Problems in Binding a Heavy-Metal-Binding Protein

The target is a heavy-metal-binding protein from Hydrogenivirga, and the binder is a 79-residue miniprotein. The structures are computed, and so is every effect on binding, which is read from how a structure prediction model scores the interface; nothing here is measured.

Target sequence: MRITTATLLLVLTTFLGISSAQEKFIVSFGDGGFKSYELIDSTCYVYTVKYPKEEKRLPKIMNDLIVSSAINAQRQYSKKGNALINMRISWQIAGKELIIYQVCGDVVRRK

Starting binder sequence: NDDIDYLYFVDENGNEVYEYNIKNFSDDDDDDDIEEDFREMFQLLKAMKGAKSERENFIDLYAFISPEYAEFIKEFLSQ

Predicted starting complex, target first:
Amino acid sequence: MRITTATLLLVLTTFLGISSAQEKFIVSFGDGGFKSYELIDSTCYVYTVKYPKEEKRLPKIMNDLIVSSAINAQRQYSKKGNALINMRISWQIAGKELIIYQVCGDVVRRK
Amino acid sequence: NDDIDYLYFVDENGNEVYEYNIKNFSDDDDDDDIEEDFREMFQLLKAMKGAKSERENFIDLYAFISPEYAEFIKEFLSQ
């Protein structure tokens, strides 16, 4: 007959479970300004993109390469790392209408 | 779902210059907003300013595809 006590414990544990802290995920093309960090992994993401038919669409393509790579790194490493630094992009022409992009960076855990 | 909501782009000194909402990421061509794409490009370029390592690659790529955009970006990054 002590339902009231069990109900209070269930409600308290539920509220505690949803109050988890969330670290910022930092993205930098340099070293992020960190004093110290632990290297988790160096990773690269590769994209094959058609040359845009309209030059006005080039900003979105480039933005999406950068943002996609940062999202992929966050999703892949979020349990261990909290930043992607030294982000760098390379590219090569792969035929008349294709470009291969490689976006690389270092996933780290900053202090 | 415990995914983070934002990416925080920083400059060479670690100052946040652009906060990107991950939920806004879309490759939907039908919702083109050229002006917004251009604004986002400049926010990312601000994060590259002073980094040295990658802004030249962006300039070279834009010059290959659009020399007009490359000159504009070069001027922006030189400020």
């Amino acid at each position: 007959m002590r339902i009231t006590t069990a109900t209070l414990l269930l409600v308290l544990t539920t509220f505690l479970g949803i109050s988890s802290a969330q670290e910022k995920f930092i993205v930098s093309f340099g070293d992020g300004g960190f004093k110290s960090y632990e290297l988790i992994d160096s990773t690269c993401y590769v994209y094959t993109v058609k040359y845009p038919k309209e030059e006005k669409r080039l900003p979105k393509i480039m933005n999406d390469l950068i943002v996609s790579s940062a999202i992929n790194a966050q999703r892949q490493y979020s349990k261990k790392g909290n930043a992607l630094i030294n982000m760098r992009i390379s590219w090569q022409i792969a035929g008349k209408e294709l470009i291969i992009y490689q976006v690389c960076g270092d996933v780290v855990r900053r202090k | 779902n415990d995914d983070i909501d934002y990416l925080y782009f920083v400059d060479e000194n670690g100052n946040e210059v652009y906060e990107y909402n991950i939920k806004n990421f879309s490759d939907d061509d039908d919702d083109d907003d050229i002006e917004e794409d251009f604004r986002e490009m400049f926010q990312l370029l601000k994060a590259m300013k002073g980094a040295k390592s990658e802004r030249e690659n962006f300039i070279d790529l834009y010059a290959f595809i659009s020399p007009e955009y490359a000159e504009f970006i070069k001027e922006f990054l030189s400020q």

The site poses a mixed chemical problem. Its middle is greasy: Val27 on a strand, Ile66, Val67, Ala70 and Ile71 on a helix, with Leu58, Met62, Phe29 and Trp91 further out. Around this lie charges, among them Lys24, Arg57, Lys60 and Arg88, and the acidic Glu55 and Asp64. A binder must cover the grease, answer the charges, and fit. The starting design lays a strand beside the target's Phe25 to Val27 and packs two helices nearby. Each step below changes the working design, meaning the best one so far.

1. Q: Answer with up, down, or flat: how does L61Q, on the binder's second helix, affect binding? A: Flat, by prediction, so the working design keeps Leu61. Leu61 packs on the target's Met62, Trp91 and Tyr101. Gln61 keeps all three and adds a hydrogen bond to Tyr101, which may offset the loss of a greasy side chain.

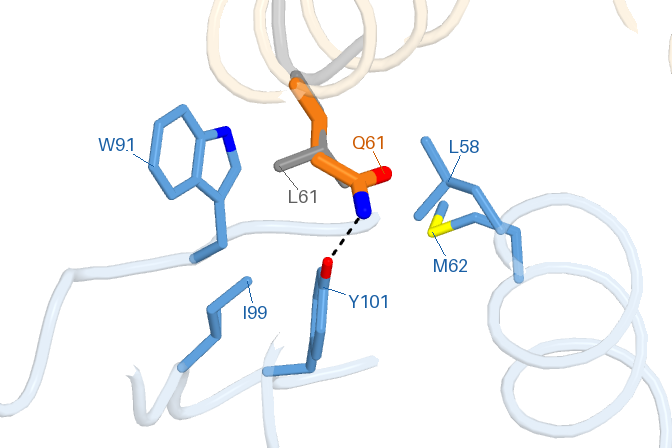
L61Q beside target residues Met62, Trp91 and Tyr101, with the old side chain gray, the new one orange and the target blue. In every panel, a dashed line is a polar contact in that particular model; the text counts only contacts that most of the models share.

2. Q: Does D27P, in a binder loop, undermine what the working design already does well? A: No, it is predicted to build on it, and Pro27 is carried forward. Asp27 only grazes the target's Lys60; Pro27 grazes Lys60 and Asp64. Elsewhere, the backbone of Ile4 gains a hydrogen bond to Gln74, and Glu16 now packs on Lys24. These small shifts do not clearly explain the gain.

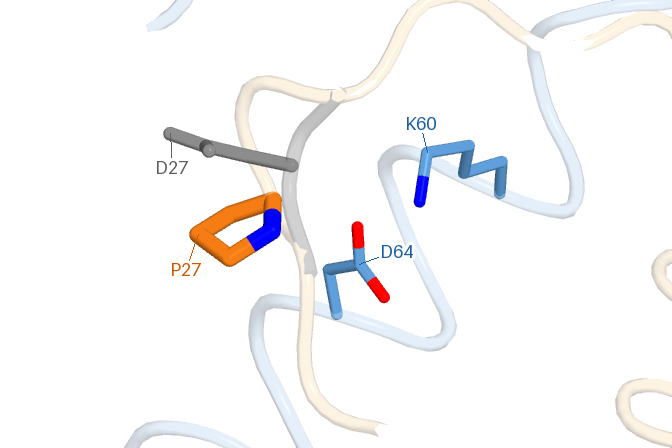
D27P near target residues Lys60 and Asp64.

3. Q: Would A47L, on the binder's first helix, strengthen the grip on the target? A: No, the grip is predicted to weaken, and Ala47 stays. Both side chains pack on the target's Phe29, so no contact is lost. The likelier problem is size: leucine is bulkier, and the space beside Phe29 may be tight.

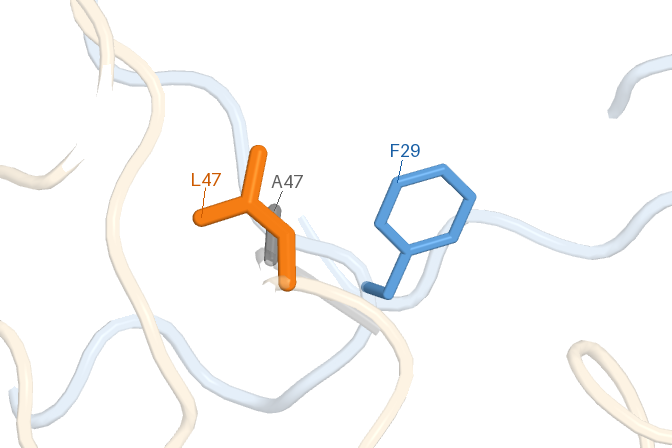
A47L against target residue Phe29.

4. Q: Would F38W/L44Y/E54Y, two changes on the first helix and one on the second, disrupt binding? A: Yes, a large disruption is predicted, and none of the three is kept. Trp38 loses Phe38's contact with the target's Pro59, while Tyr44 still packs on Asn63 and Ile66. Tyr54 gives up Glu54's contact with Arg88 and its hydrogen bond to the backbone of Ile89, moving to Phe29 and Ile66. Losing a charge beside Arg88 may hurt, but the three changes cannot be separated here.

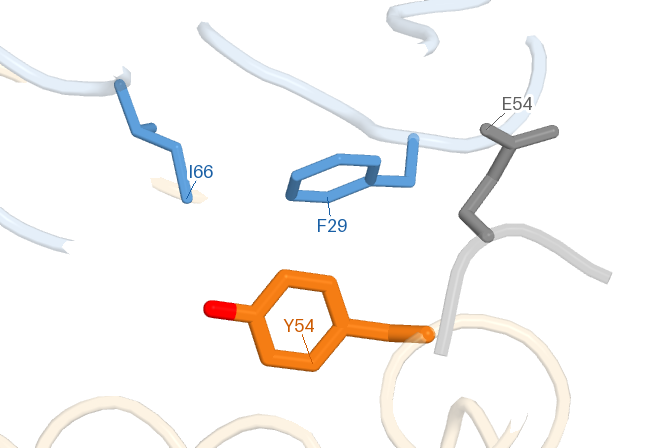
E54Y near target residues Phe29 and Ile66, with the old binder laid onto the new pose.

5. Q: Is binding diminished in the N13D variant, changed in a loop after the first strand? A: No, it is predicted to be undiminished, but not improved, so Asn13 stays. Either side chain only brushes the target's Gly33. With so little contact, a new negative charge has little to act on.

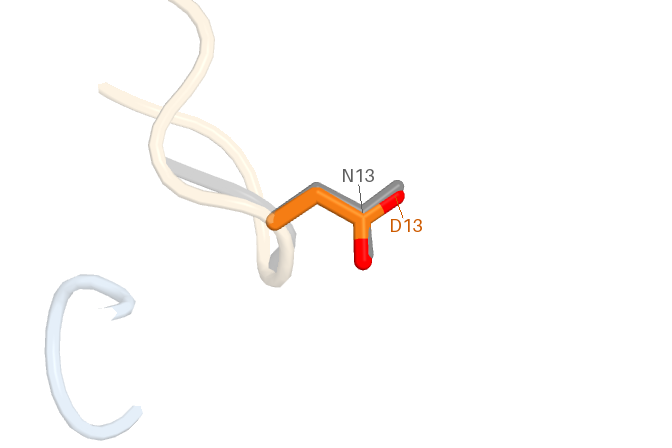
N13D, with no target residue close enough to be drawn.

6. Q: Answer with up, down, or flat: how does Y69L, on the binder's third helix, affect binding? A: Up, by prediction, and Leu69 joins the working design. Tyr69 packs on the target's charged Glu55 and Lys56, whereas Leu69 packs on Leu58. Grease meeting grease is a plausible reason. Binder Ile34 also gains contact with Arg57.

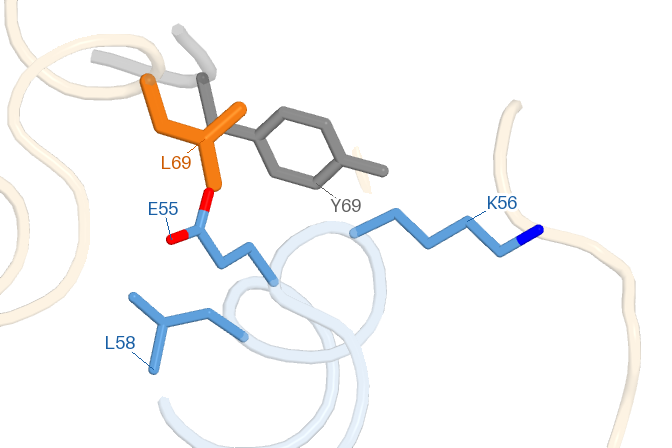
Y69L with target residues Glu55, Lys56 and Leu58.

7. Q: Does F9V, in the binder's first strand, undermine what the working design does well? A: Yes, it is predicted to undermine it, and Phe9 stays. Phe9 packs on the target's Val27 and Ile66. Val9 only skims Val27 and no longer reaches Ile66, probably because it is too small to fill the same greasy space.

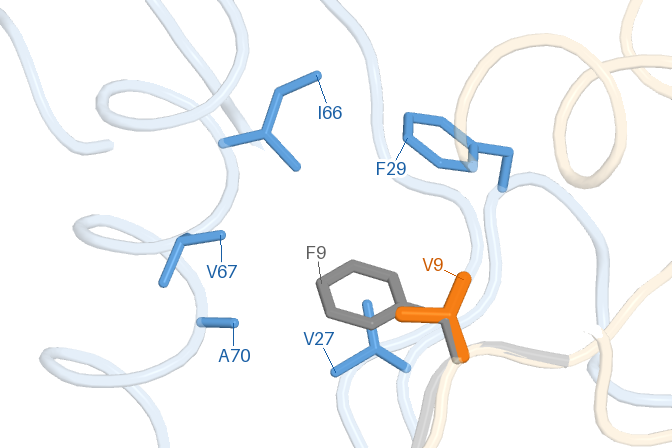
F9V among target residues Val27, Ile66, Val67 and others.

8. Q: Would L7F/F9H/I65K, two changes in the first strand and one on the second helix, strengthen the grip? A: No, the grip is predicted to weaken greatly, and all three are dropped. Leu7 packs on the target's Val27 and Ala70, Phe9 on Val27 and Ile66, and Ile65 on Tyr51, Leu58 and Ile99. The variant's pose is too uncertain for its new contacts to be read. Placing polar His9 and charged Lys65 at greasy spots may contribute, though no single change can be blamed.

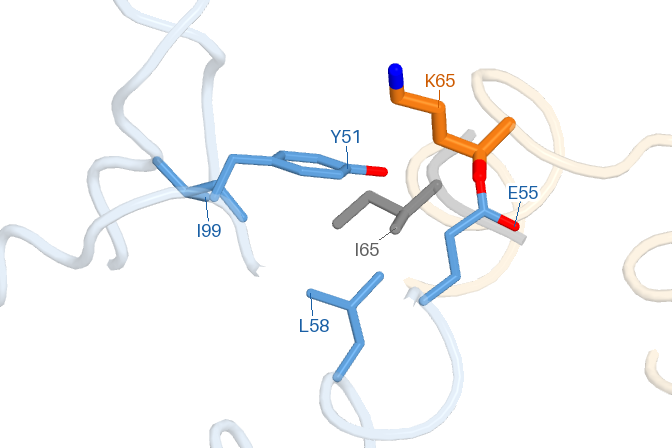
I65K near target residues Tyr51, Glu55, Leu58 and Ile99.

9. Q: Would D37N, on the first helix, disrupt binding? A: No, binding is predicted to look undisturbed, and Asp37 stays. Both residues pack on the target's Lys60, and both make a backbone hydrogen bond to Asn63, which does not depend on the side chain. The negative charge near Lys60 therefore seems to add little.

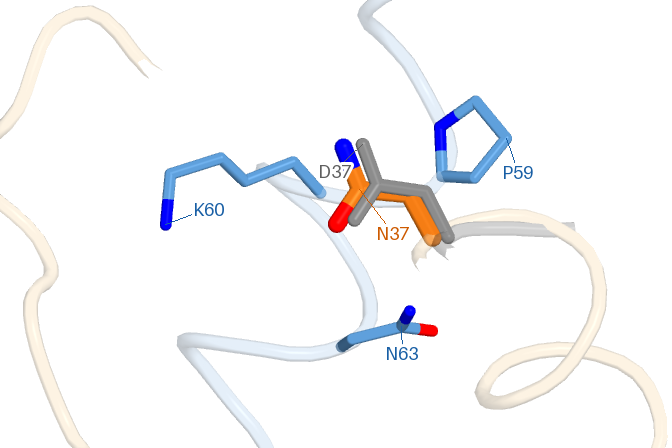
D37N with target residues Pro59, Lys60 and Asn63.

10. Q: Is binding diminished in the L44W variant, changed on the first helix? A: Yes, greatly diminished by prediction, so Leu44 stays. Leu44 packs on the target's Asn63 and Ile66. Trp44 keeps both and adds Val67 and a hydrogen bond to Asn63, so more contact does not mean a better score. Tryptophan's bulk may strain the fit.

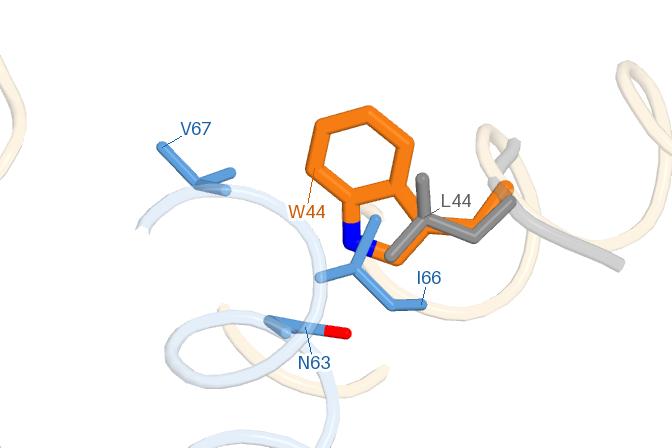
L44W against target residues Asn63, Ile66 and Val67.

11. Q: Answer with up, down, or flat: how does F25M/E40Q/A51E, changing two loop positions and one on the first helix, affect binding? A: Down, by prediction, and the working design is unchanged. Phe25 packs on the target's Asp64, Val67, Ser68 and Ile71; Met25 loses Ile71. Gln40 still packs on Asn63, and Glu51 stays on Phe29 while adding Gly30. The backbone bond from Ser26 to Lys60 also goes. The weak point may be Met25, but this group alone cannot show it.

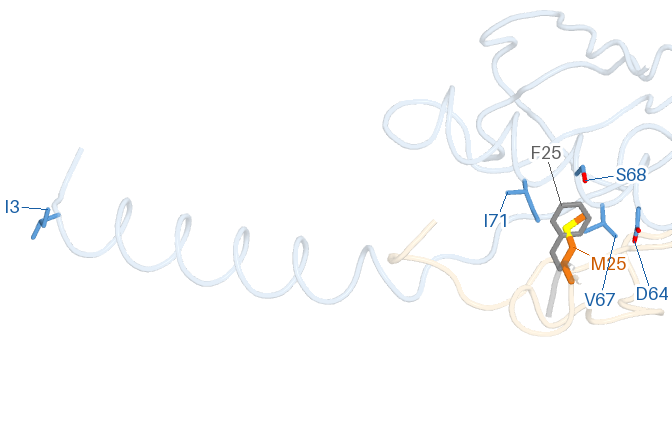
F25M beside target residues Asp64, Val67, Ser68 and Ile71.

12. Q: Does F58E, on the second helix, undermine what the working design does well? A: Yes, badly, by prediction, and Phe58 stays. Phe58 packs on the target's Met62 and Ile66, but Glu58 holds no lasting contact. A charge suits that greasy pair poorly, which probably explains much of the loss. Nearby, Glu54 also loses Arg88 and the backbone of Ile89.

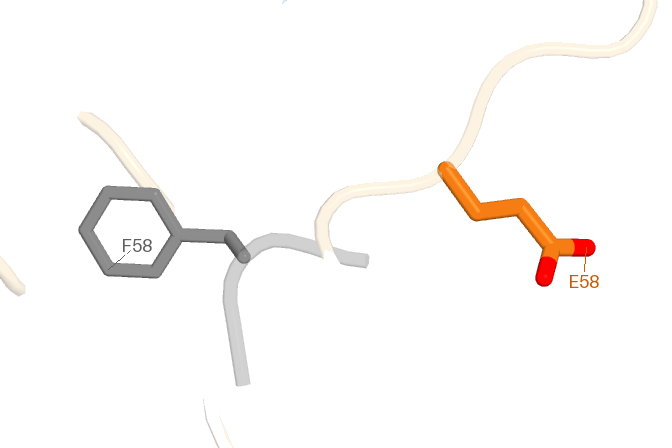
F58E, with the old binder laid onto the new pose and no target residue close enough to be drawn.

13. Q: Would N13L, in the loop after the first strand, strengthen the grip? A: No, binding is predicted to stay roughly where it was, and Asn13 stays. Leu13 brushes the target's Gly33 just as Asn13 does. A greasy side chain gains little where there is no greasy surface to meet.

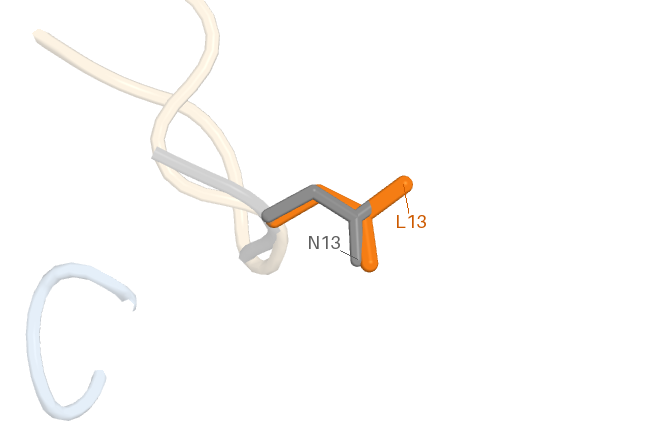
N13L, with no target residue close enough to be drawn.

14. Q: Would L7N/Y8F/E68D, two changes in the first strand and one on the third helix, disrupt binding? A: Yes, a large disruption is predicted, and the working design stands. Leu7 packs on the target's Val27 and Ala70; Tyr8 packs on Lys24 and pairs by backbone with Phe25 and Val27; Glu68 sits near the like-charged Glu55. The new pose is too unsure to show what replaces these. Polar Asn7 on a greasy patch is a reasonable suspect, but it is not tested alone.

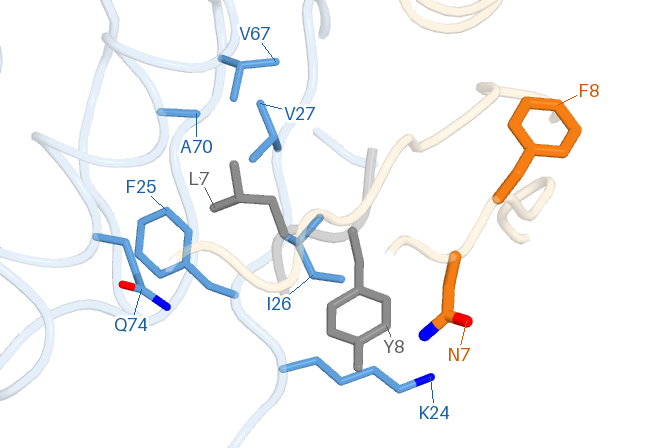
L7N and Y8F near target residues Lys24, Phe25, Val27 and Ala70, with the variant laid onto the earlier design's pose.

15. Q: Is binding diminished in the E16W variant, changed in a loop between the first two strands? A: No, it is predicted to be undiminished, though no better, so Glu16 stays. Glu16 forms a salt bridge with the target's Lys24, and Trp16 makes no lasting contact. That salt bridge, then, seems to count for little in the prediction.

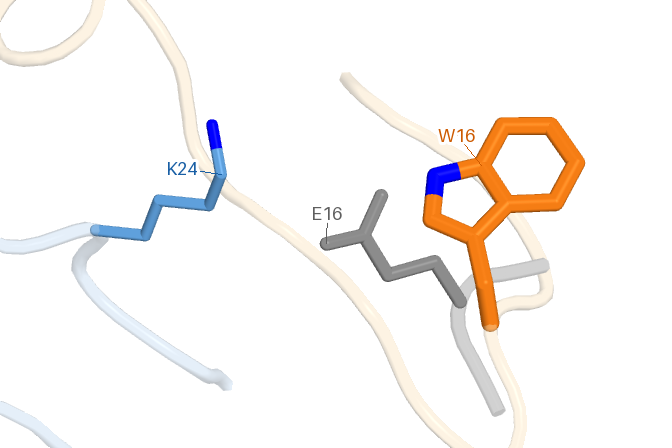
E16W near target residue Lys24.

16. Q: Answer with up, down, or flat: how does F25M, now on its own, affect binding? A: Down, by prediction, and Phe25 stays. Met25 keeps Ile71 but loses the target's Asp64, Val67 and Ser68, and Ser26 again loses its backbone bond to Lys60. Methionine lacks phenylalanine's broad aromatic face, which may be what this spot uses. The change is enough by itself to lower the prediction, so it probably contributes to the loss in step 11.

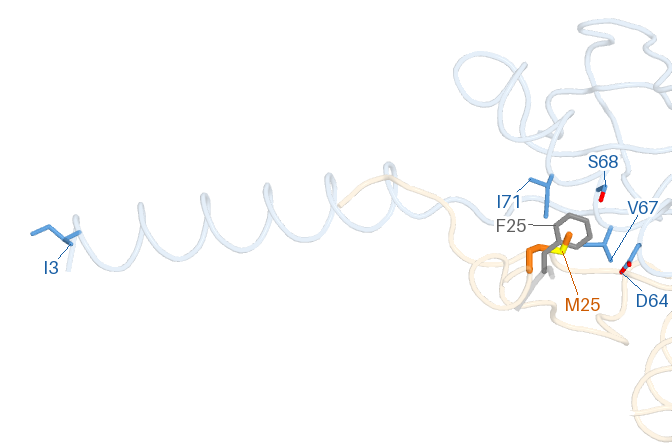
F25M alone, with target residues Asp64, Val67, Ser68 and Ile71.

17. Q: Does L7F/L44F/E54I, with one change in the first strand and one on each of the first two helices, undermine the working design? A: Yes, severely, by prediction, and none is kept. Phe7 touches more of the target than Leu7, adding Phe25, Val67 and Ile71. Phe44 trades Ile66 for Val67. Ile54 loses Arg88 and the hydrogen bond to the backbone of Ile89, packing on Phe29 instead. Losing Glu54's charge and polarity may matter, but the group does not isolate it.

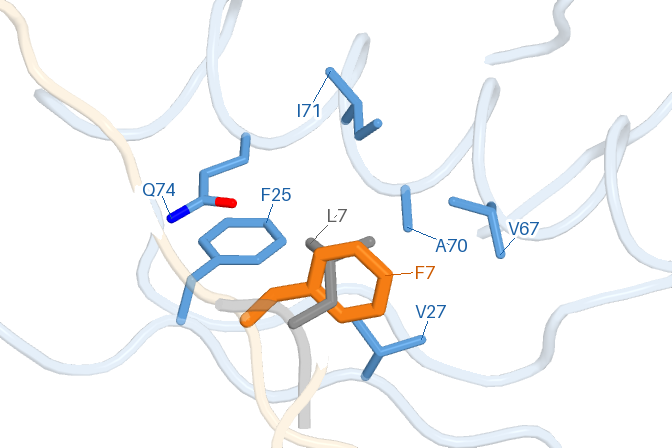
L7F with target residues Phe25, Val27, Val67, Ala70 and Ile71.

18. Q: Would I4D/N13D/Y62V, two loop changes and one on the second helix, strengthen the grip? A: Yes, it is predicted to strengthen binding, and all three are carried forward. Ile4 barely meets the target's Gln22 and Gln74; Asp4 makes a backbone hydrogen bond to Gln74. Asp13 still only brushes Gly33. Tyr62 packs on Leu58, Pro59 and Met62, while the smaller Val62 keeps only Leu58. Since N13D alone is flat in step 5, the gain more likely comes from the other two, but which one is unsettled.

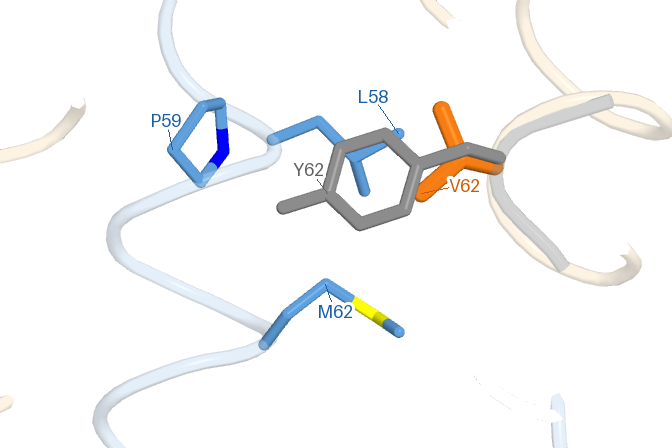
Y62V with target residues Leu58, Pro59 and Met62.

19. Q: Would F38I, on the first helix, disrupt binding? A: No, binding is predicted to look undisturbed, and Phe38 stays. Both side chains pack on the target's Pro59. Contact with a greasy side chain may be enough here, without an aromatic ring.

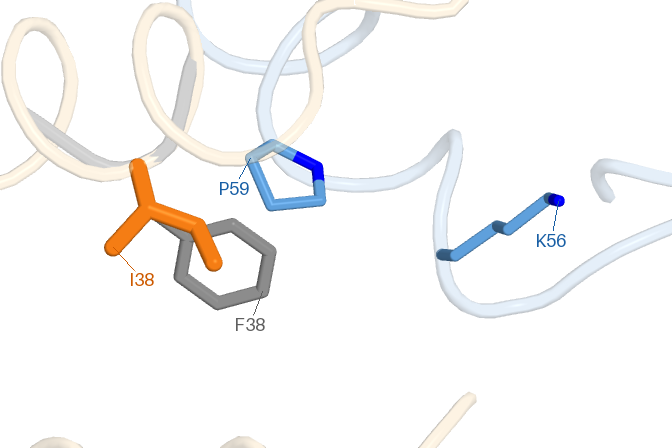
F38I with target residues Lys56 and Pro59.

The best design overall is therefore the one from step 18, carrying D27P, Y69L and I4D/N13D/Y62V. It is predicted to be far better than the start.

Final binder sequence: NDDDDYLYFVDEDGNEVYEYNIKNFSPDDDDDDIEEDFREMFQLLKAMKGAKSERENFIDLVAFISPELAEFIKEFLSQ

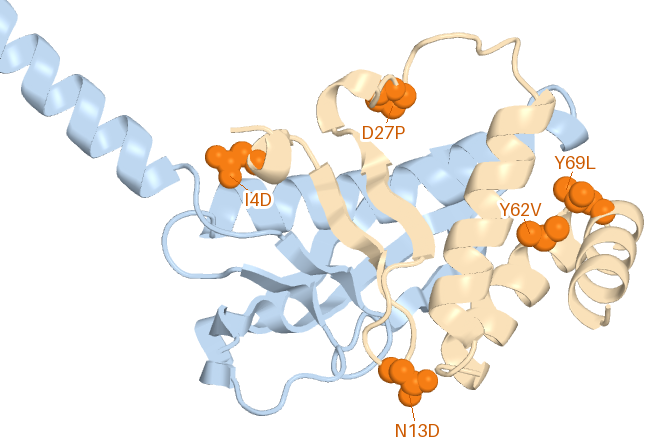
The whole final complex, target pale blue and binder pale orange, with side chains that differ from the start as orange spheres.

What does this target want from a binder? The predictions favor greasy side chains of the right size over its central patch. Phe9 and Phe25 should stay large and aromatic, since valine and methionine respectively do worse there. Phe58 should not become charged. Leu44 suits its place beside Asn63 and Ile66: tryptophan alone is much worse, and tyrosine and phenylalanine appear only in losing groups. Ala47 should stay small beside Phe29. At position 69, leucine over Leu58 is favored over tyrosine.

Other lessons are less certain. Leu7 and Glu54 hold sensible contacts, with Val27 and Ala70 and with Arg88 and Ile89, but their replacements are tested only in groups. Pro27 helps for reasons the contacts leave unclear, and Asp4 and Val62 share a gain that cannot be divided. Positions 13, 16, 37, 38 and 61 tolerate the single changes tried, so they offer room for other needs. Above all, avoid polar or charged groups against the greasy center, avoid extra bulk where the fit is close, and do not assume that more contacts mean stronger predicted binding.